Designing a minibinder against the HicA toxin

A tryptophan sits on a strand of HicA, the toxin of an Actinomycetes toxin-antitoxin system, in a site it shares with three histidines and several arginines.

The target sequence is: MNKDTKKVIKALEEQGFTCITNRRGHTHVSLDGVHVTWLAGSPSDHRSWKNAIAALRRAGFEWPR

The 94-residue starting minibinder is: QSLAEIEREIARTADNPRFRRELRRRARTNPELAQIMRGQQDYFEELRNPSLSDEDDRRIGVRAAVSSFRKMHELLRAEGPDPRVDRFFAPFLQ

Structure prediction before any mutation:
Amino acid sequence: MNKDTKKVIKALEEQGFTCITNRRGHTHVSLDGVHVTWLAGSPSDHRSWKNAIAALRRAGFEWPR
Amino acid sequence: QSLAEIEREIARTADNPRFRRELRRRARTNPELAQIMRGQQDYFEELRNPSLSDEDDRRIGVRAAVSSFRKMHELLRAEGPDPRVDRFFAPFLQ
Repeated sequence: MNKDTKKVIKALEEQGFTCITNRRGHTHVSLDGVHVTWLAGSPSDHRSWKNAIAALRRAGFEWPR
Repeated sequence: QSLAEIEREIARTADNPRFRRELRRRARTNPELAQIMRGQQDYFEELRNPSLSDEDDRRIGVRAAVSSFRKMHELLRAEGPDPRVDRFFAPFLQ
């Protein structure tokens, strides 16, 4: 998992989201038990990453700060 | 209950037109319900992504989807008893 993704996961956890990373580097993100999105292991997957950040922001995630 | 059976139950419930209509009606005055409904919609769109077909990813997603349905049920019960609501959510209650 690259360091940019680790930074986003850390910020998510600081803002109350629950993150579970599988062995393949995919991270499931939920808030209070409600599904929010999946994060790819690298931001270089621009389309998937952009969609995931948008879903997180809809759930109240502040990024960047 | 197998992973595929739970996934099918989630999909059948979400695709039920009476369920969708009732949830849309209730969500107009319940922002927390509306938020959970958006997450469930995103969950179904993400199931179309072949990179998330791994069984571990699906198990994690299914647990969150079931938790979302249980929270929806709690919110709707807080607005008063409704046997139709209880029937919609029955597959996800223990």

All structures and changes in binding here are computed, and none is measured in the lab. Each variant is built on the best design so far, called the template. Residues belong to the binder unless assigned to the target.

If we make p.Ser67Thr, do we lose affinity? No, we are predicted to gain it, and this variant becomes the template. On helix 4, Ser67 hydrogen bonds to the backbone of target Gly33, whereas threonine, with its extra methyl group, rests against that glycine. Meanwhile, Asp42 gives up a salt bridge to target Arg58 and takes over Glu46's hydrogen bonds to target His35 and Thr37, so the benefit may be partly indirect.

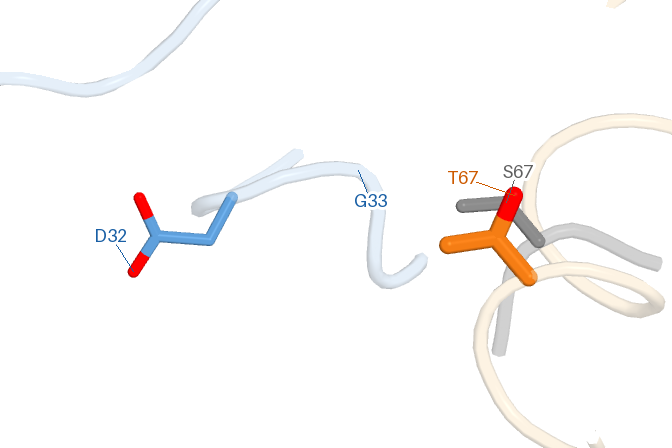
The p.Ser67Thr change beside target Asp32 and Gly33, with the old side chain gray, the new one orange and target residues blue. Here and below, any dashes link polar atoms that lie close in one sampled model; the description keeps to bonds found in a majority of the models.

Does p.Arg12Glu + p.Asp57Lys show enhanced affinity over the template? No, predicted affinity is greatly diminished, and no reliable pose emerges. Arg12 on helix 1 has no lasting target contact, while Asp57 on helix 4 hydrogen bonds to target Asn22 and touches target Trp38. A long, positive lysine may suit that spot poorly, although neither change is tested alone.

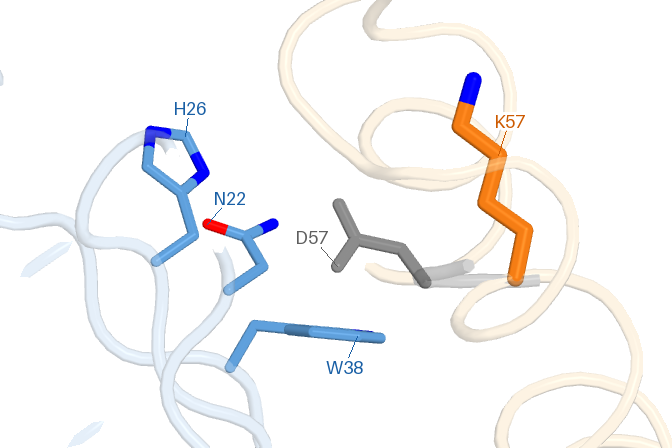
The p.Asp57Lys change with target Asn22, His26 and Trp38.

How, does p.Tyr43His change binding? It severely erodes predicted binding. Tyr43 on helix 3 lies against target His35, and the variant cannot be placed with confidence. The smaller, more polar histidine ring probably fails to replace that packing.

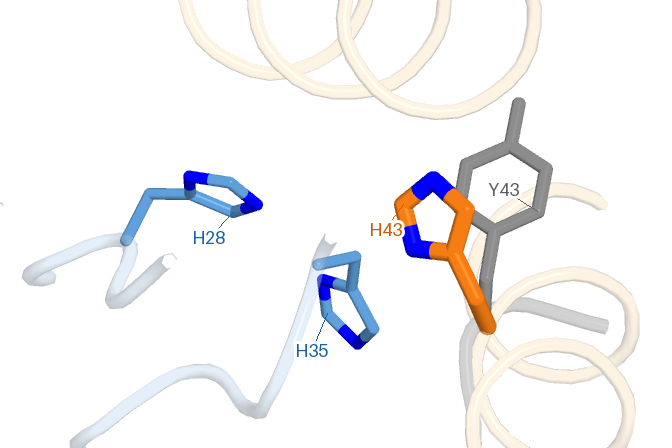
The p.Tyr43His change beside target His28 and His35.

Please excuse the basic question, but what does p.Leu52Tyr + p.Thr67Ser do to affinity? It reduces predicted affinity sharply and leaves the pose uncertain. Leu52, in a loop, nestles against target His26 and Trp38, and Thr67 touches target Gly33. Since serine merely restores the starting residue, the bulky tyrosine is the likelier reason the pose is lost.

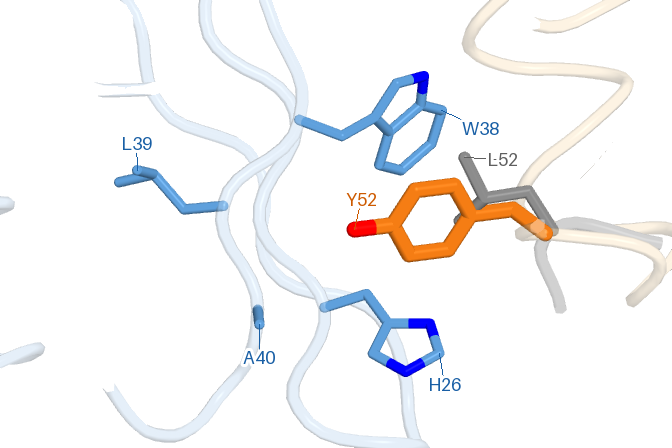
The p.Leu52Tyr change among target His26, Trp38, Leu39 and Ala40.

How does predicted affinity respond to p.Ile36Val + p.Asp57Ser? It rises, and both changes enter the template. Valine on helix 3 keeps isoleucine's contact with target Val34, and Ser57 keeps the hydrogen bond to target Asn22 and the contact with target Trp38. Lys71 loses its bond to the backbone of target Asp32. Smaller side chains seem sufficient, but the contacts do not explain the gain.

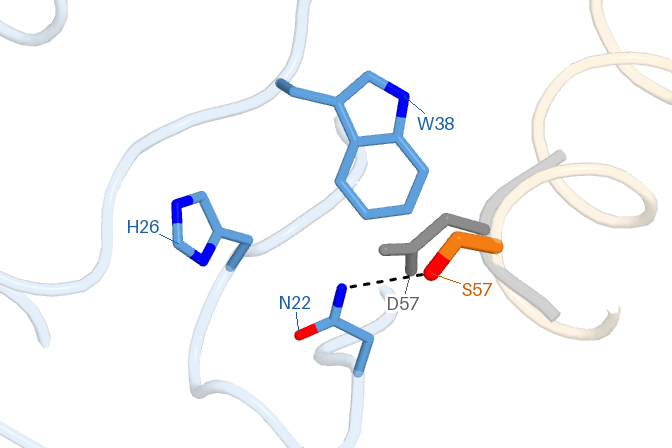
The p.Asp57Ser change with target Asn22, His26 and Trp38.

If we make p.Ala64Gln, do we lose affinity? Yes, predicted affinity falls steeply. Ala64 on helix 4 sits against target His35, and with glutamine there is no dependable pose. A spot that fits a methyl group may lack room for a long amide side chain.

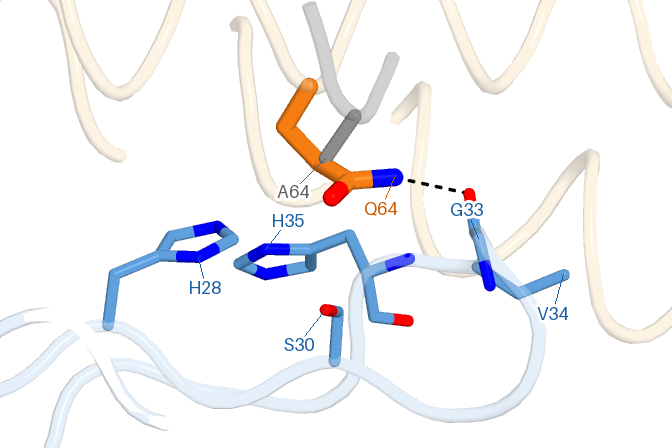
The p.Ala64Gln change near target His28, Ser30, Gly33, Val34 and His35.

Does p.Asp56Glu enhance affinity over the template? No, expected affinity is much diminished. Asp56 on helix 4 makes no consistent contact with the target, yet lengthening it by one carbon leaves the complex without a trustworthy pose. The contacts offer no explanation.

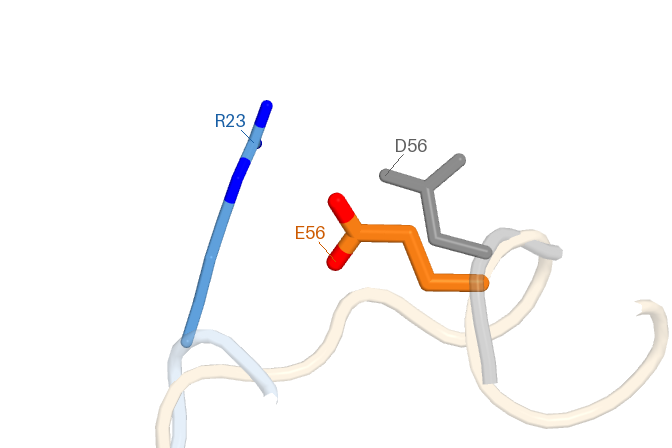
The p.Asp56Glu variant laid onto the template's pose, with target Arg23.

Briefly, how does p.Gln35Glu + p.Lys71Met change binding? It erodes modelled binding badly, leaving the binder's placement unclear. In the template, Gln35 on helix 3 touches target Ala59, and Lys71 on helix 4 leans on target Val34. Both changes make the binder more negative, but their effects cannot be separated.

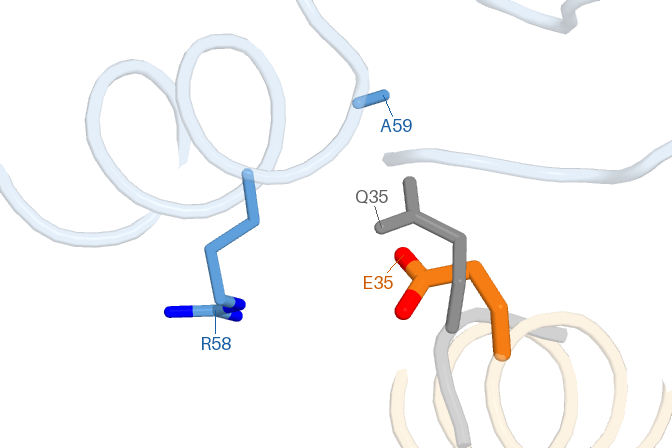
The p.Gln35Glu change beside target Arg58 and Ala59.

What, simply put, does p.Asp54Ser do to affinity? It greatly reduces predicted affinity, and no convincing pose remains. The loop residue Asp54 only grazes target Asn22, which explains little. It does form a salt bridge with target Arg24 in the starting design, so its negative charge may matter near that basic loop.

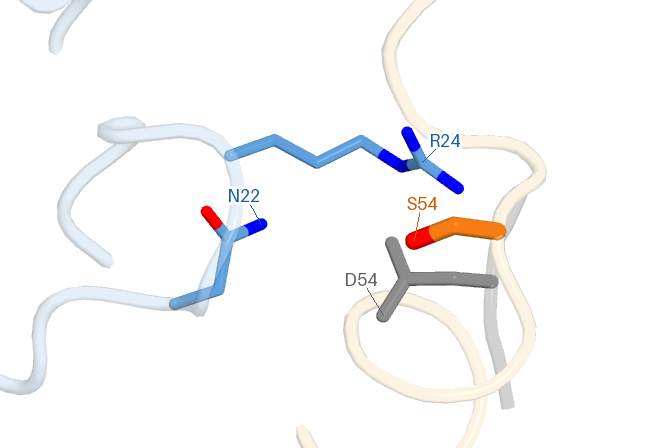
The p.Asp54Ser change with target Asn22 and Arg24.

What happens to predicted affinity with p.Ile60Gln + p.Ala64His? It falls a long way, and the pose becomes unreliable. On helix 4, Ile60 fits against target Ile20, His28 and Trp38, while Ala64 meets target His35. Making the first polar, enlarging the second, or both could spoil this close packing.

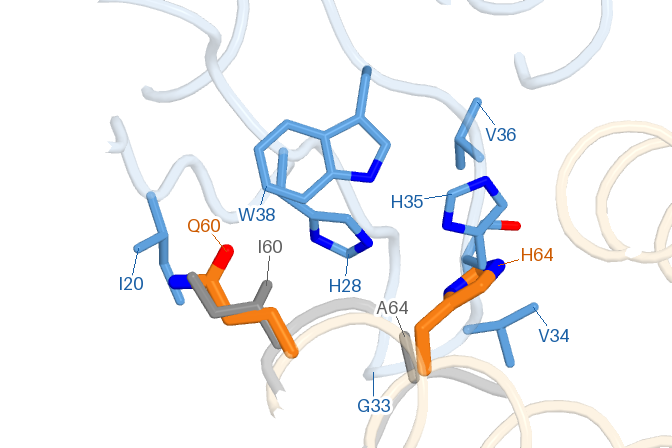
The p.Ile60Gln + p.Ala64His variant laid onto the template's pose, with target residues including Ile20, His28, His35 and Trp38.

If we make p.Gly39Leu, do we lose affinity? Yes, predicted affinity falls. Gly39 on helix 3 just brushes target His35 and Val36, whereas leucine presses against target Val34 and Val36. However, binder Gln35, Val36 and Arg38 lose their respective contacts with target Ala59, Val34 and Arg58. The added bulk may prop the helix away from the surface.

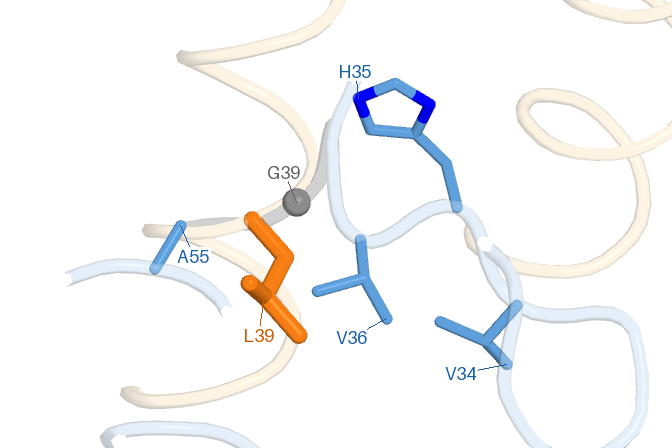
The p.Gly39Leu change among target Val34, His35, Val36 and Ala55.

Does p.Gly61Leu show enhanced affinity over the template? No, computed affinity is greatly diminished. Gly61 on helix 4 lightly touches target His28, and the leucine variant finds no secure pose. Having no side chain here probably lets the helix approach closely.

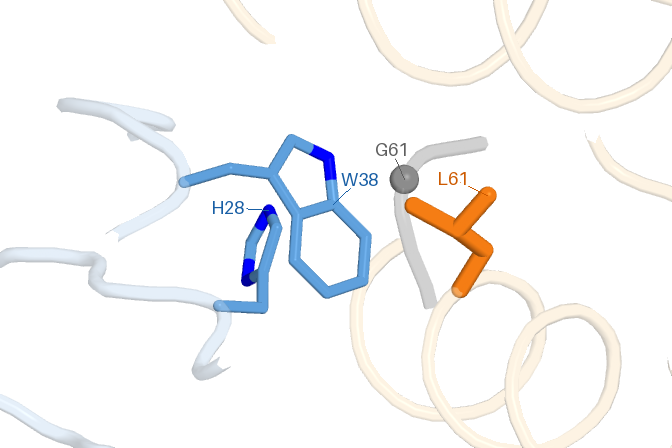
The p.Gly61Leu change beside target His28 and Trp38.

In short, how does p.Asp56Glu + p.Phe69Leu change binding? It boosts predicted binding, and both changes join the template. Where Asp56 has no lasting contact, Glu56 lies against target Asn22 and Arg23, forming a salt bridge with the arginine and a hydrogen bond to its backbone. Binder Arg38 loses its packing against target Arg58. Because p.Asp56Glu alone fares so poorly on the same template, Leu69 makes the difference in this pairing. Its effect is presumably indirect, since neither residue at that helix 4 position steadily touches the target.

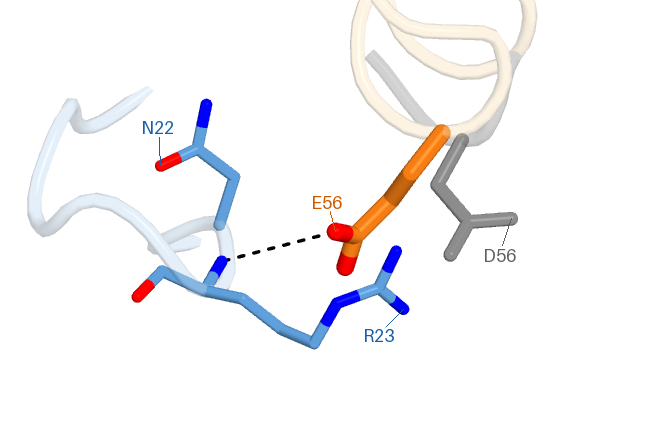
The p.Asp56Glu change with target Asn22 and Arg23.

Forgive the simple question, but what does p.Tyr43Gln + p.Glu46Leu do to affinity? It reduces predicted affinity drastically, with no clear pose. These helix 3 positions normally rest on target His35 and Trp38, respectively. Losing the tyrosine ring may be costly, as p.Tyr43His suggests, but the leucine could also contribute.

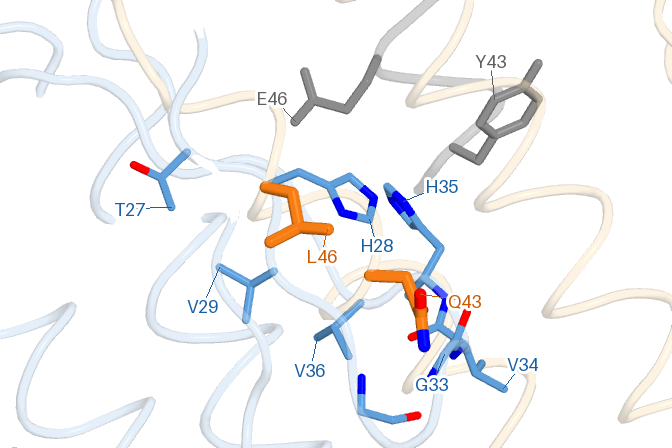
The p.Tyr43Gln + p.Glu46Leu variant laid onto the template's pose, with target residues including His28, Val34 and His35.

How does predicted affinity respond to p.Asp42Glu + p.Tyr43Thr? It falls sharply, and the binder adopts a different pose. Asp42 on helix 3 hydrogen bonds to target His35 and Thr37, and Tyr43 lies against the same histidine. Neither replacement holds a steady contact, which suggests that acid length, the aromatic ring or both help position this helix.

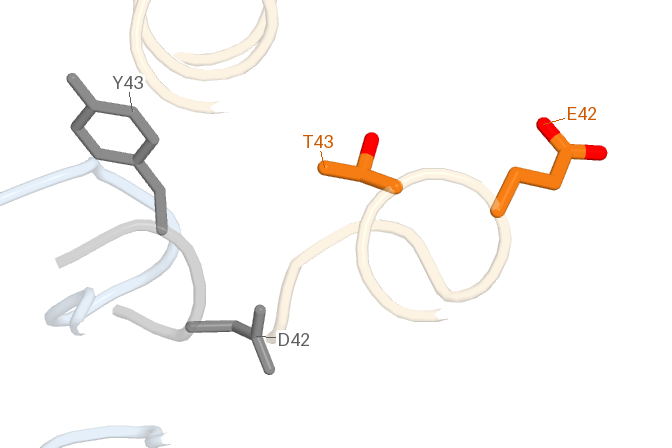
The p.Asp42Glu + p.Tyr43Thr changes, with the template laid onto the variant's pose.

If we make p.Ser53Tyr + p.Glu56Asp, do we lose affinity? Yes, expected affinity falls greatly. Loop position 53 has no stable target contact before or after. Asp56 retains the salt bridge to target Arg23 but loses glutamate's packing and backbone hydrogen bond, and Asp42 loses its bonds to target His35 and Thr37. Reach may matter as well as charge, though the tyrosine could share the blame.

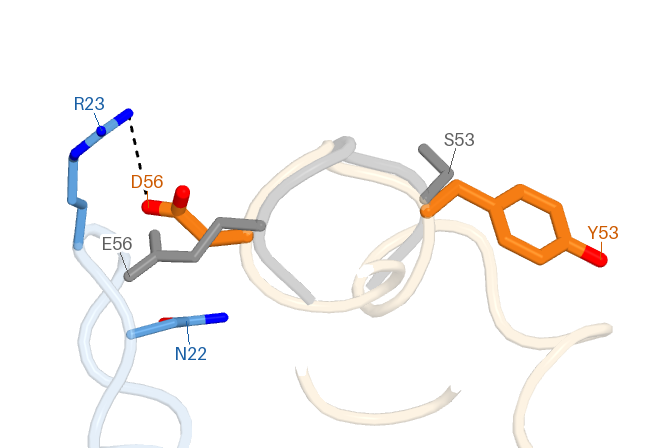
The p.Ser53Tyr + p.Glu56Asp changes with target Asn22 and Arg23.

Does p.Glu56Asn enhance affinity over the template? No, predicted affinity is much diminished. The shorter, neutral asparagine keeps none of glutamate's contacts with target Asn22 and Arg23. A new contact between Thr67 and target Val34 apparently cannot make up for them.

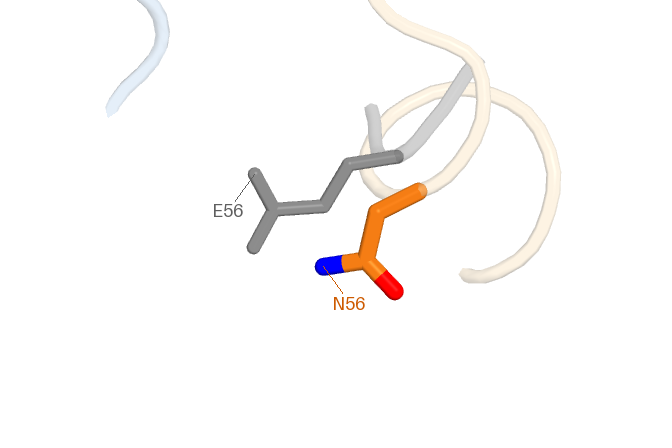
The p.Glu56Asn change, with the template laid onto the variant's pose.

How, briefly, does p.Gly61Gln change binding? It heavily erodes modelled binding and leaves the pose in doubt. Gly61 skims target His28 and Trp38. With both polar glutamine and nonpolar leucine faring badly here, lack of space is the likely cause.

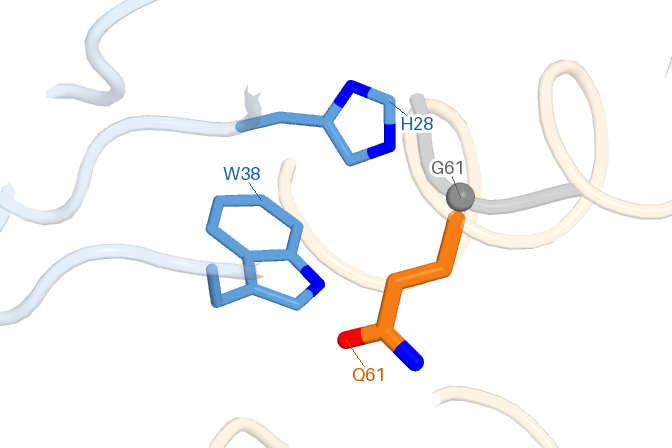
The p.Gly61Gln change beside target His28 and Trp38.

What, in plain terms, does p.Ser57Ala do to affinity? It reduces predicted affinity severely, and no reliable pose is found. Ser57 touches target Trp38 and hydrogen bonds to target Asn22. Alanine lacks only the hydroxyl, which points to that hydrogen bond as important.

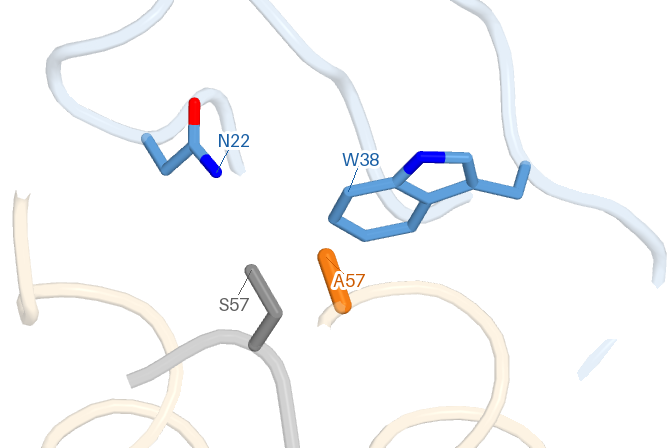
The p.Ser57Ala change with target Asn22 and Trp38.

The best design overall carries p.Ile36Val + p.Asp56Glu + p.Asp57Ser + p.Ser67Thr + p.Phe69Leu. It is predicted to bind far better than the start, with a confidently modelled interface.

Its sequence is: QSLAEIEREIARTADNPRFRRELRRRARTNPELAQVMRGQQDYFEELRNPSLSDEESRRIGVRAAVTSLRKMHELLRAEGPDPRVDRFFAPFLQ

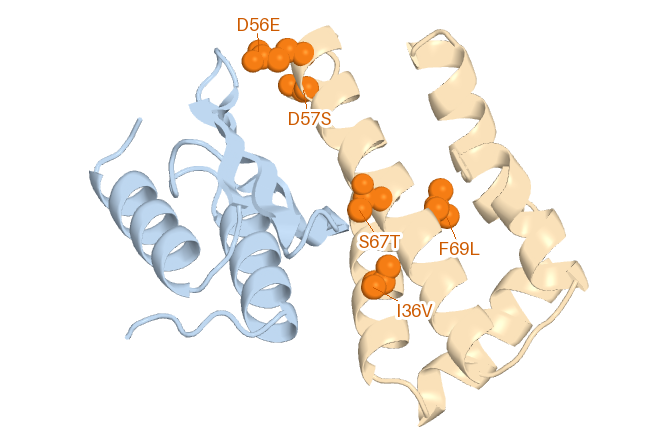
The whole final complex, with the target pale blue, the binder pale orange and side chains that differ from the start as orange spheres.

What does this target want from a binder? Around target Trp38, the predictions favor aliphatic packing from Leu52 and Ile60, with a small hydrogen-bonding side chain, Ser57, reaching target Asn22. Around target His35, they favor the short acid Asp42, the aromatic Tyr43 and a hydrogen bond from Ser68 to the target backbone. Thr67 covers target Gly33, while Val36 and Lys71 meet target Val34. Near the target's arginine loop, they favor acids at Asp54 and Glu56, the latter accompanied by Leu69.

The predictions disfavor added bulk at Gly39, Gly61 and Ala64, where the helices seem to need a close approach. They also argue against putting tyrosine at position 52, replacing Tyr43, removing the Ser57 hydroxyl, or neutralizing Asp54 or Glu56.